# Minibinder design against a 4Fe-4S ferredoxin-type domain-containing protein

A loop tyrosine, flanking a patch of helical leucines and methionines, marked the site on the target, a 4Fe-4S ferredoxin-type domain-containing protein. All structures here were modeled, and every binding outcome was predicted from them rather than measured.

Target sequence: MHAIRNLKMCEKECLCLYVCPTGATDTETGQIDFTKCIGCGMCVRSCPSKALSLVPDLYPLQQPKAAEICDAVFAQARCRVAAESLCRGAAEAARDPIRKQTAEAMELSFRRQAEDLYREAGYMIPQSPNVRKMLEAMAGSDDPAFPKQAAARLLELLQRQGH

Starting 67-residue binder: GPRYKPKSPQERRSLLDLVRFLKAVANGRYYLPTSPEEKEAAREFLRYLRRKFDDPEADRMIDAALQ

Predicted structure:
């Protein structure tokens, strides 16, 4: 496992820089250096904005299934995204520490369920650096046919989601 | 010229992950809302990958995503 920062949620409170045992959280992009990250979760537990989470280093492969089953699984993934949003709102509104922490735990659980269901439906919520690293490596190519503007726009999208 | 055939399970996995990401963006099934410009960027990139990489599973996913 390694940490990942959602740059949209990060308010630059910088507690993650202080607690990280390897310095993986101190990067110019604001993303975690996964070559230094040991998956300990100190930054996740310390972030006041909850902008950090632990993700698998490698997501499982999609299991084969019929197209209509993929569509049904996608509908379930969308339900989990909606539930995640409700839990985030509940956590933000909670005044009781137990209710707040419960909602935060549920928010993370629904996010992870949505990620798994998206993958099983044949899609990807990119919490893995593989997509970003491949786009960046290809952008360094001297192939004159490479779609540089498309790649830049897609890298910008990944940056907004925290990749 | 000949299309590039991924040489390792890791390269193949990275290609398939990229295709799944682009498919989600292009088909309006990404986690966050996407603009028409982002959708077209994803389609353009899928067409590029289709020309440059030789992988039967990637080919099937790209062709389905662009139909």
């Amino acid at each position: 496992m390694h940490a990942i920062r959602n740059l949209k949620m990060c308010e630059k409170e910088c507690l993650c820089l202080y607690v990280c045992p390897t310095g993986a959280t101190d990067t110019e992009t604001g993303q975690i250096d996964f070559t230094k990250c040991i998956g300990c979760g100190m930054c996740v537990r310390s972030c006041p904005s909850k902008a950090l989470s632990l993700v698998p280093d490698l997501y499982p492969l999609q299991q084969p299934k019929a197209a209509e089953i993929c569509d049904a699984v996608f509908a379930q993934a969308r339900c989990r995204v909606a539930a995640e949003s409700l839990c985030r709102g509940a956590a933000e509104a909670a005044r009781d520490p137990i209710r707040k922490q419960t909602a935060e735990a549920m928010e993370l659980s629904f996010r992870r369920q949505a990620e798994d269901l998206y993958r099983e439906a044949g899609y990807m919520i990119p919490q893995s650096p593989n997509v970003r690293k491949m786009l960046e490596a290809m952008a360094g190519s001297d192939d004159p046919a490479f779609p540089k503007q498309a790649a830049a726009r897609l890298l910008e999208l990944l940056q907004r989601q925290g990749h | 010229g000949p299309r590039y055939k991924p040489k390792s399970p890791q390269e193949r996995r990275s290609l398939l992950d990229l295709v799944r990401f682009l498919k989600a963006v292009a088909n309006g099934r990404y986690y966050l809302p996407t603009s028409p410009e982002e959708k077209e960027a994803a389609r353009e990139f899928l067409r590029y990958l289709r020309r440059k990489f030789d992988d039967p599973e990637a080919d099937r996913m790209i062709d389905a995503a662009l139909q």

Each variant was built on the running best and compared with it. Mutations, always in the binder, were carried forward only where stated.

## 1. F21W/F45V

Binder Phe21, in helix 1, lay against target Val131, Leu154, Leu157 and Leu158, while Phe45, in helix 2, touched a patch including Leu135, Met138 and Phe146. The pair was expected to enhance affinity and became the running best. Trp21 added target Pro126, whereas Val45 touched only Leu154. The larger ring may have fitted better alongside a smaller residue, though neither mutation was isolated.

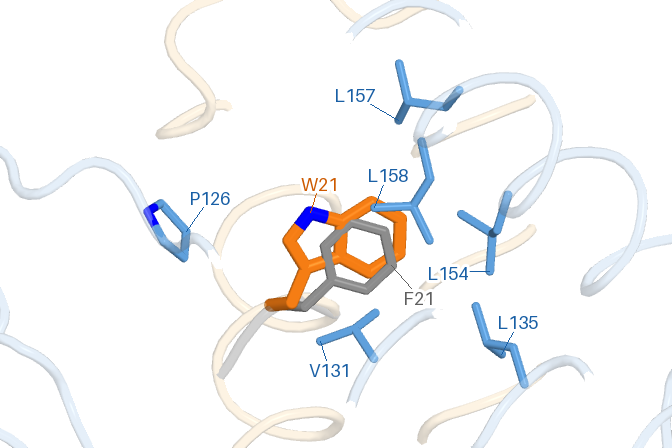
F21W, with the old side chain gray, the new one orange, and target residues including Pro126, Val131 and Leu154 blue. In every panel, a dashed line is a polar contact in that particular model; the text counts only contacts that most of the models share.

## 2. S14E/V45I

The binder's Ser14 touched target Asn130, and its Val45 touched Leu154. Predicted affinity stayed about level, and the running best stood. Ile45 reached target Leu135, Ala150 and Ala151. Glu14 made a backbone hydrogen bond to Asn130, but binder Asp17 lost its bonds to Ser128 and Asn130, perhaps canceling any gain.

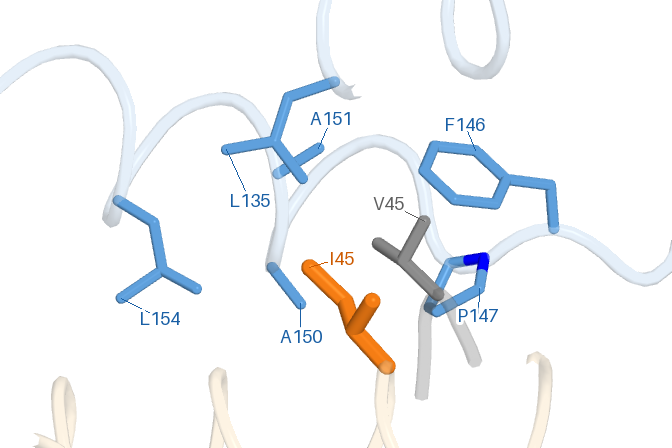
V45I among target Leu135, Ala150, Ala151 and Leu154.

## 3. E38N/V45R

Binder Glu38 formed a salt bridge with target Arg160 and touched Arg153 and Leu157; Val45 rested on Leu154. By the model, this variant was far less likely to bind. It could not be placed reliably, so its contacts were unknown. Putting a charge in a hydrophobic patch while removing a salt bridge was a plausible cause.

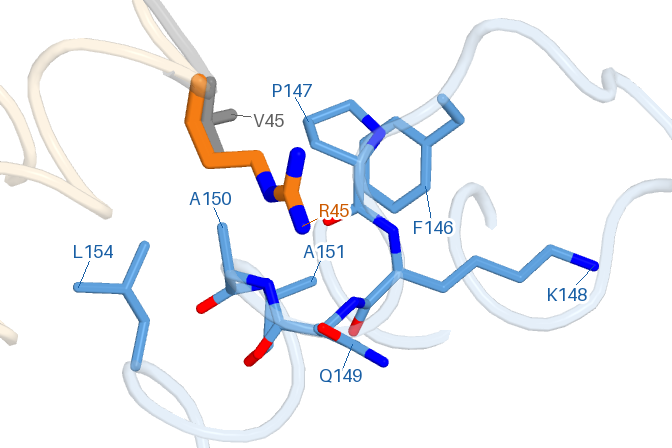
V45R overlaid on the earlier pose, near target Phe146, Ala150 and Leu154.

## 4. R29K/Y31V

In the binder's loop, Arg29 leaned on target Tyr123, while Tyr31 touched Tyr118 and Ile125 and made a backbone hydrogen bond to Tyr118. The complex was predicted to be about as stable as before. Lys29 and Val31 retained the same packing partners, which probably explained the tolerance.

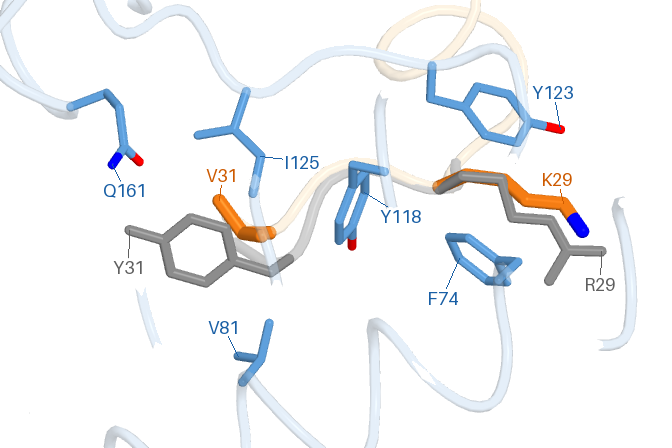
R29K and Y31V with target Tyr118, Tyr123 and Ile125.

## 5. L18Y/R60Q

Binder Leu18 sat against target Met134 and Leu135; binder Arg60, in helix 3, had no lasting target partner. The mutations were expected to reduce affinity. Tyr18 traded Leu135 for target Asn130 and Val131, and Gln60 stayed unengaged. The ring may have crowded binder Ser14 and Asp17, which both lost packing against Asn130.

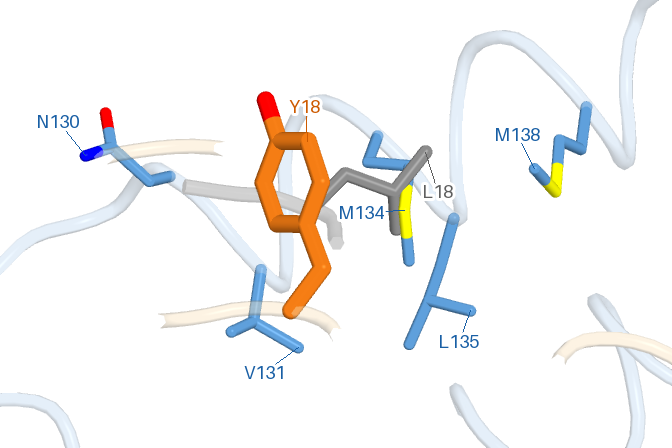
L18Y beside target Asn130, Val131, Met134 and Leu135.

## 6. V25F/N27Q

Late in helix 1, binder Val25 touched target Leu157, and Asn27 made no consistent contact. This pair was predicted to stabilize the complex and joined F21W/F45V in the running best. Phe25 stayed on Leu157, Gln27 hydrogen-bonded to target Tyr123, and binder Arg13 engaged the target loop at Leu58, Tyr59 and Leu61. The longer amide, the larger hydrophobic surface or both could have helped.

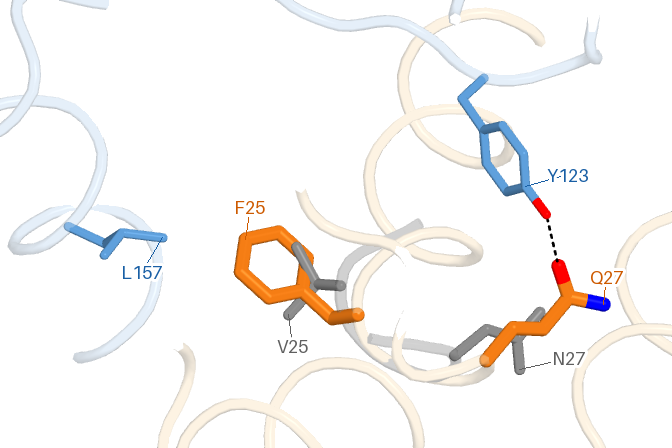
V25F and N27Q with target Tyr123 and Leu157.

## 7. W21R/L32M

Binder Trp21 now nestled among target Met124, Gln127, Val131, Leu154 and Leu158, and Leu32 touched Gln161. A large reduction in affinity was expected. The binder shifted, Arg21 kept only Val131, and Met32 grazed target Arg160 and Gln161. Arginine's charge probably suited the largely nonpolar pocket poorly.

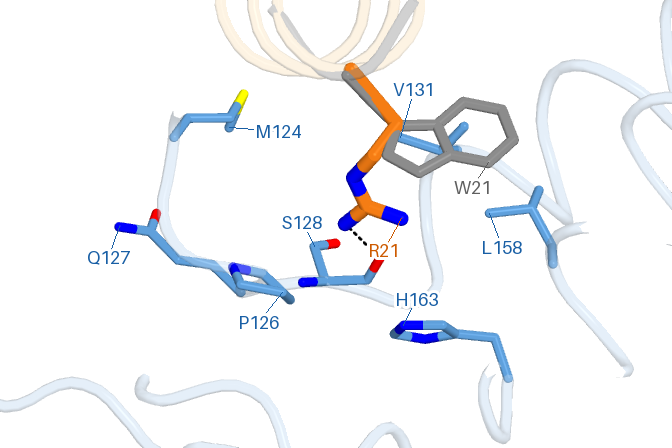
W21R amid target Met124, Gln127, Val131 and Leu158.

## 8. R29M/E44D

The binder's Arg29 formed a salt bridge with target Asp71, hydrogen-bonded to Tyr123 and touched Phe74; its Glu44 met Pro147 and Ala150. The changes were predicted to destabilize the complex. In a shifted pose, Met29 only brushed target Gly122 and Tyr123, and Asp44 kept just Pro147. Losing arginine's polar bonds likely contributed.

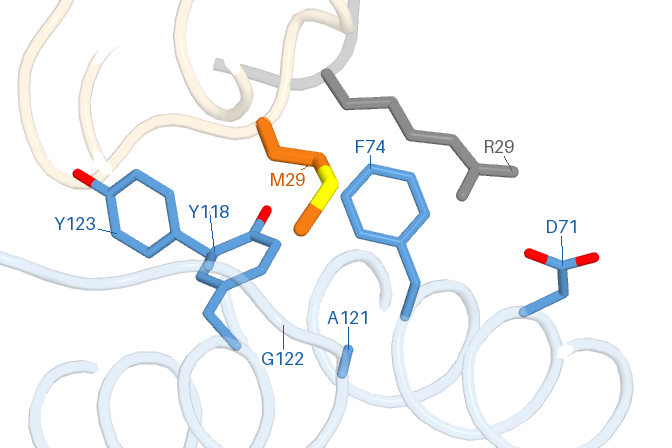
R29M near target Asp71, Phe74 and Tyr123.

## 9. R20Y/L49F

Binder Arg20 lay along target Tyr123 and Met124, bonding backbone to backbone with the latter, and Leu49 touched Met138. Binding became much less likely, by the model. Tyr20 touched target Arg119 and Met124 without that bond, while Phe49 remained on Met138. A disturbed fit along the Tyr123 loop was one possible reason.

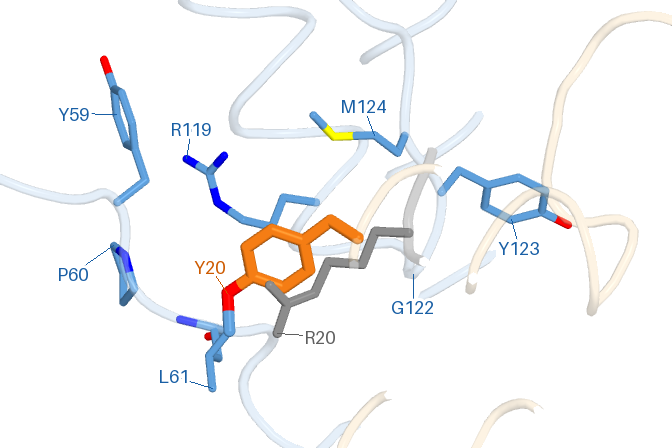
R20Y beside target Arg119, Tyr123 and Met124.

## 10. S14K/E37Y

Ser14 of the binder hydrogen-bonded to target Asn130, and Glu37 rested against Arg153. Replacing both was expected to reduce affinity sharply. Lys14 and Tyr37 kept those neighbors, but the hydrogen bond vanished, as did binder Arg13's loop contacts. Removing an acid beside a target arginine may have added to the cost.

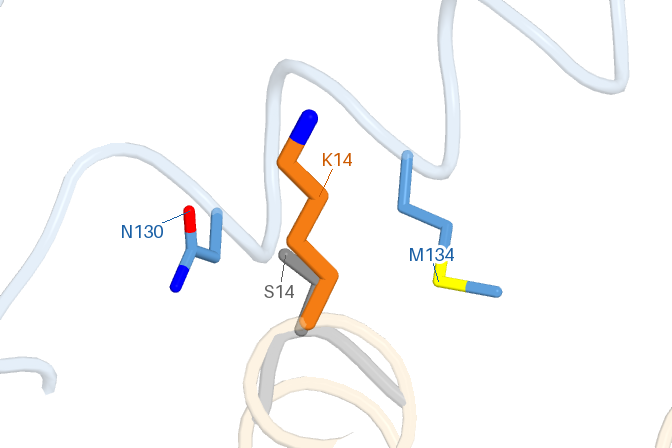
S14K with target Asn130 and Met134.

## 11. L15Y/R20F

Binder Leu15 touched target Met134, while Arg20 held Tyr123 and Met124. The model made this variant less likely to bind. The pose moved, with Tyr15 still on Met134 and Phe20 touching only Met124. Like tyrosine before it, phenylalanine lost the backbone bond, suggesting that rings fitted position 20 poorly.

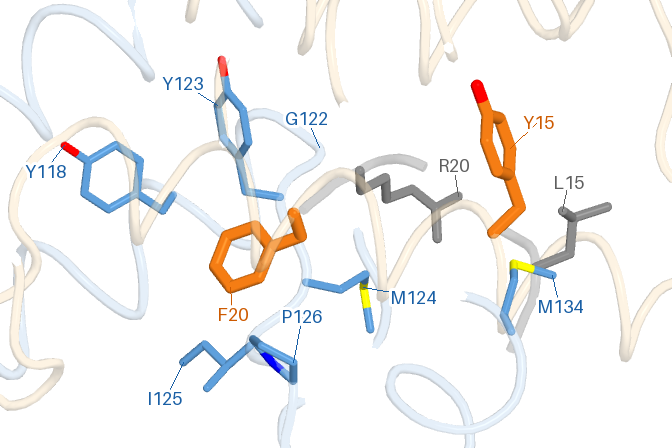
L15Y and R20F with target Tyr123, Met124 and Met134.

## 12. L22F/R29E

The binder's Leu22 contacted target Leu154, and its Arg29 paired with Asp71. Severe destabilization of the complex was predicted. Phe22 added target Leu135 as the binder moved, but Glu29 found no stable partner. Repulsion from Asp71 may have outweighed any extra packing.

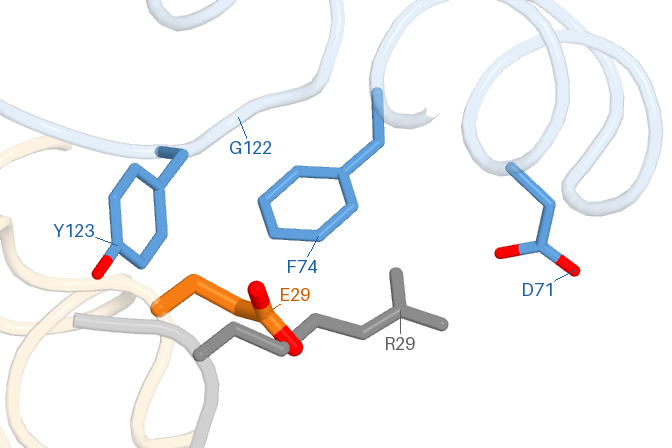
R29E near target Asp71, Phe74 and Tyr123.

## 13. W21F/Y31V

Binder Trp21 occupied the pocket around target Val131, while Tyr31 hydrogen-bonded to Arg111 and touched Tyr118 and Ile125. Together the mutations were expected to reduce affinity greatly. Phe21 gained target Pro126 but lost Gln127 and Leu154; Val31 kept only Tyr118. Tolerance of Y31V in variant 4 pointed toward the smaller ring at 21, although Tyr31 had since acquired its Arg111 bond.

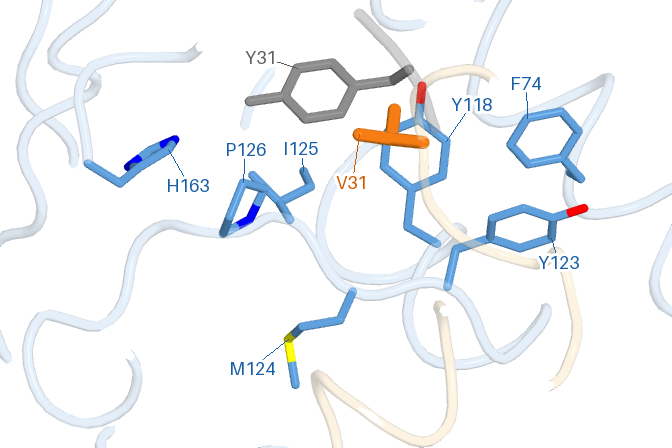
Y31V among target Tyr118, Tyr123 and Ile125.

## 14. R29M/L49F

Binder Arg29 engaged target Asp71, Phe74 and Tyr123, and Leu49 met Met138. The variant was far less likely to bind, according to the model. Met29 moved to target Tyr59 and Arg119 in an altered pose, and Phe49 added Met134. R29M had cost less alongside E44D, hinting that bulk at 49 was also unfavorable.

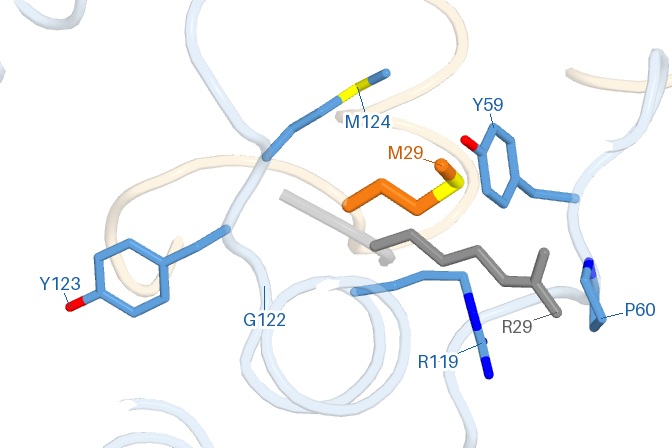
R29M with target Tyr59, Arg119 and Tyr123.

## 15. D17Q/L32V

Asp17 of the binder hydrogen-bonded to target Asn130 and touched Met124; Leu32 lay on Gln161. These mutations were predicted to destabilize the complex strongly. Val32 retained Gln161, but Gln17 merely skimmed target Asn130 and Val131. The missing hydrogen bond and the release of binder Arg13's contacts may both have mattered.

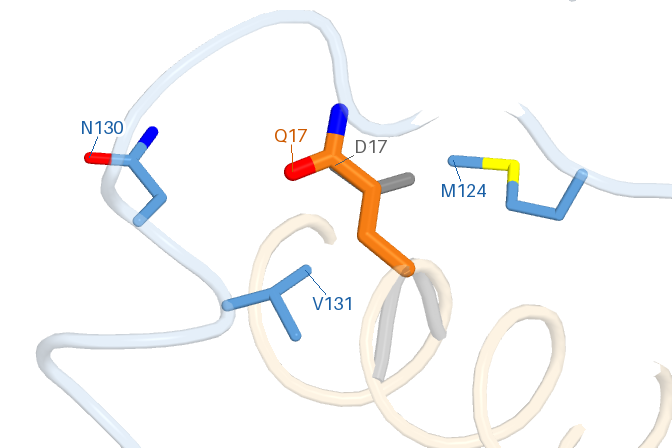
D17Q beside target Met124, Asn130 and Val131.

## 16. L15W/Y31D

Binder Leu15 adjoined target Met134, and Tyr31 spanned Arg111, Tyr118 and Ile125. Expected affinity fell steeply. Trp15 stayed on Met134, whereas Asp31 scarcely reached target Phe74 and Tyr118. A short acid probably could not supply the nonpolar packing that tyrosine, or even valine, had offered.

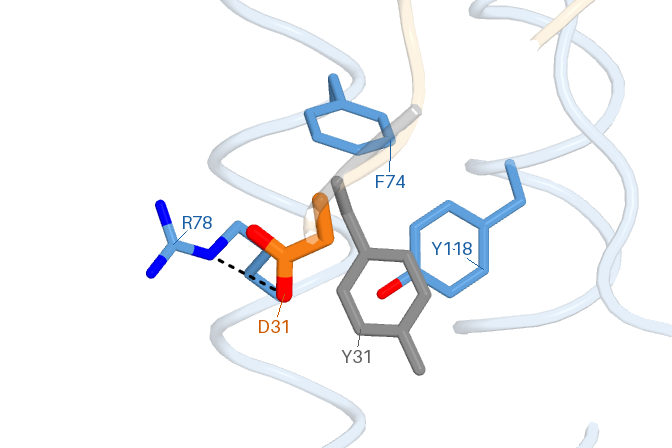
Y31D near target Phe74, Arg78 and Tyr118.

## 17. Q27I/E37D

The binder's Gln27 hydrogen-bonded to target Tyr123, and its Glu37 touched Arg153. A less stable complex was predicted. The pose changed, with Asp37 forming a salt bridge to Arg153 and Ile27 only grazing target Phe74. The new bridge apparently did not offset losses that included the Tyr123 bond, which isoleucine's side chain cannot make.

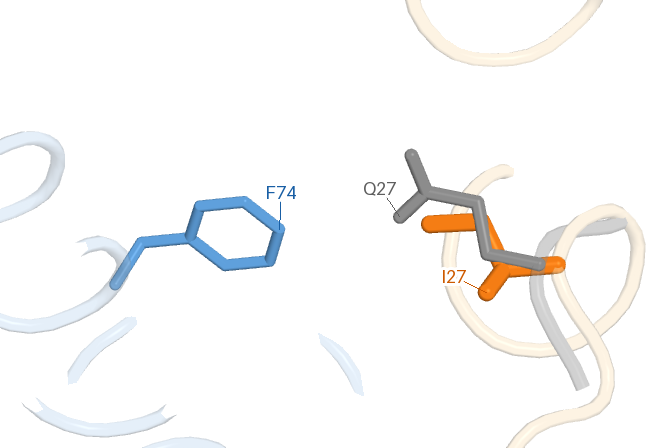
Q27I with target Phe74.

## 18. K23A/L49I

Binder Lys23 hydrogen-bonded to the backbone of target Gly122 and lay against Tyr123, while Leu49 touched Met138. The pair was expected to reduce affinity. Ile49 kept Met138 in a shifted pose, but Ala23 had no lasting contact. Shortening the lysine likely removed a tether to the loop.

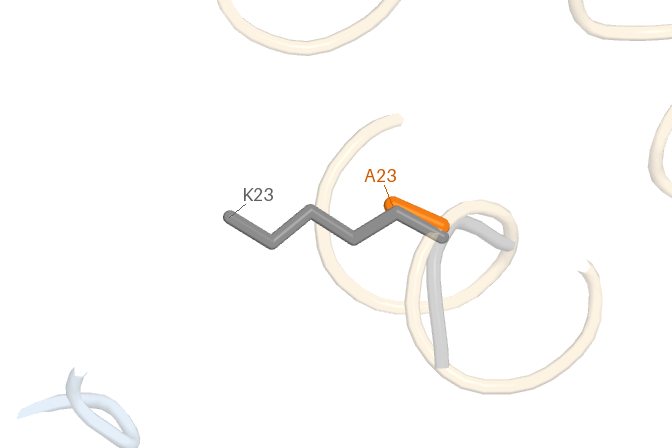
K23A, with no target residue near enough to be drawn.

## The final design and what the target favored

Variant 6, carrying F21W/V25F/N27Q/F45V, was the overall best. Its interface was modeled with confidence, and it was predicted to bind far better than the start.

Final sequence: GPRYKPKSPQERRSLLDLVRWLKAFAQGRYYLPTSPEEKEAAREVLRYLRRKFDDPEADRMIDAALQ

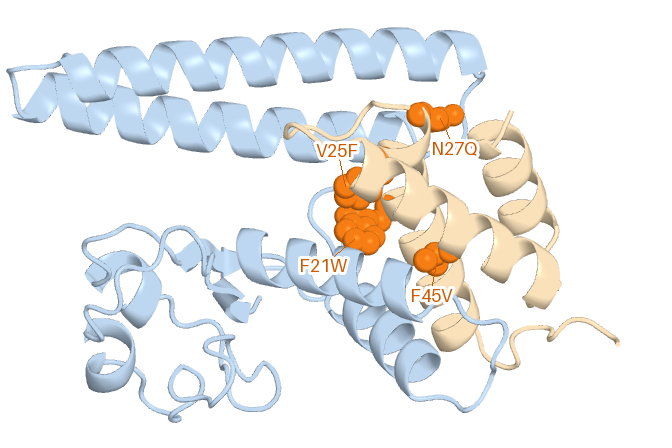
The final complex, with the target pale blue, the binder pale orange and the mutated side chains as orange spheres.

Because mutations came in pairs, preferences at single positions remained inferences. The predictions favored a hydrophobic center on the binder: tryptophan at 21 against target Val131, Leu154 and Leu158, phenylalanine at 25 on Leu157, and aliphatic side chains at 18, 22, 45 and 49. Binder Tyr48 covered target Met138, Asp143 and Phe146 but was never varied.

Around that center, the predictions favored long polar side chains, with binder Arg20, Lys23 and Gln27 along the target's Tyr123 loop and a positive charge at 29 near Asp71. They also favored short hydrogen-bonding residues at binder positions 14 and 17 for target Asn130, tyrosine at 31 for Arg111 and Tyr118, and acids at 37 and 38 facing Arg153 and Arg160. By the model, the changes to avoid were arginine at 21 or 45, acids at 29 or 31, and aromatic rings at 15, 18, 20 or 49.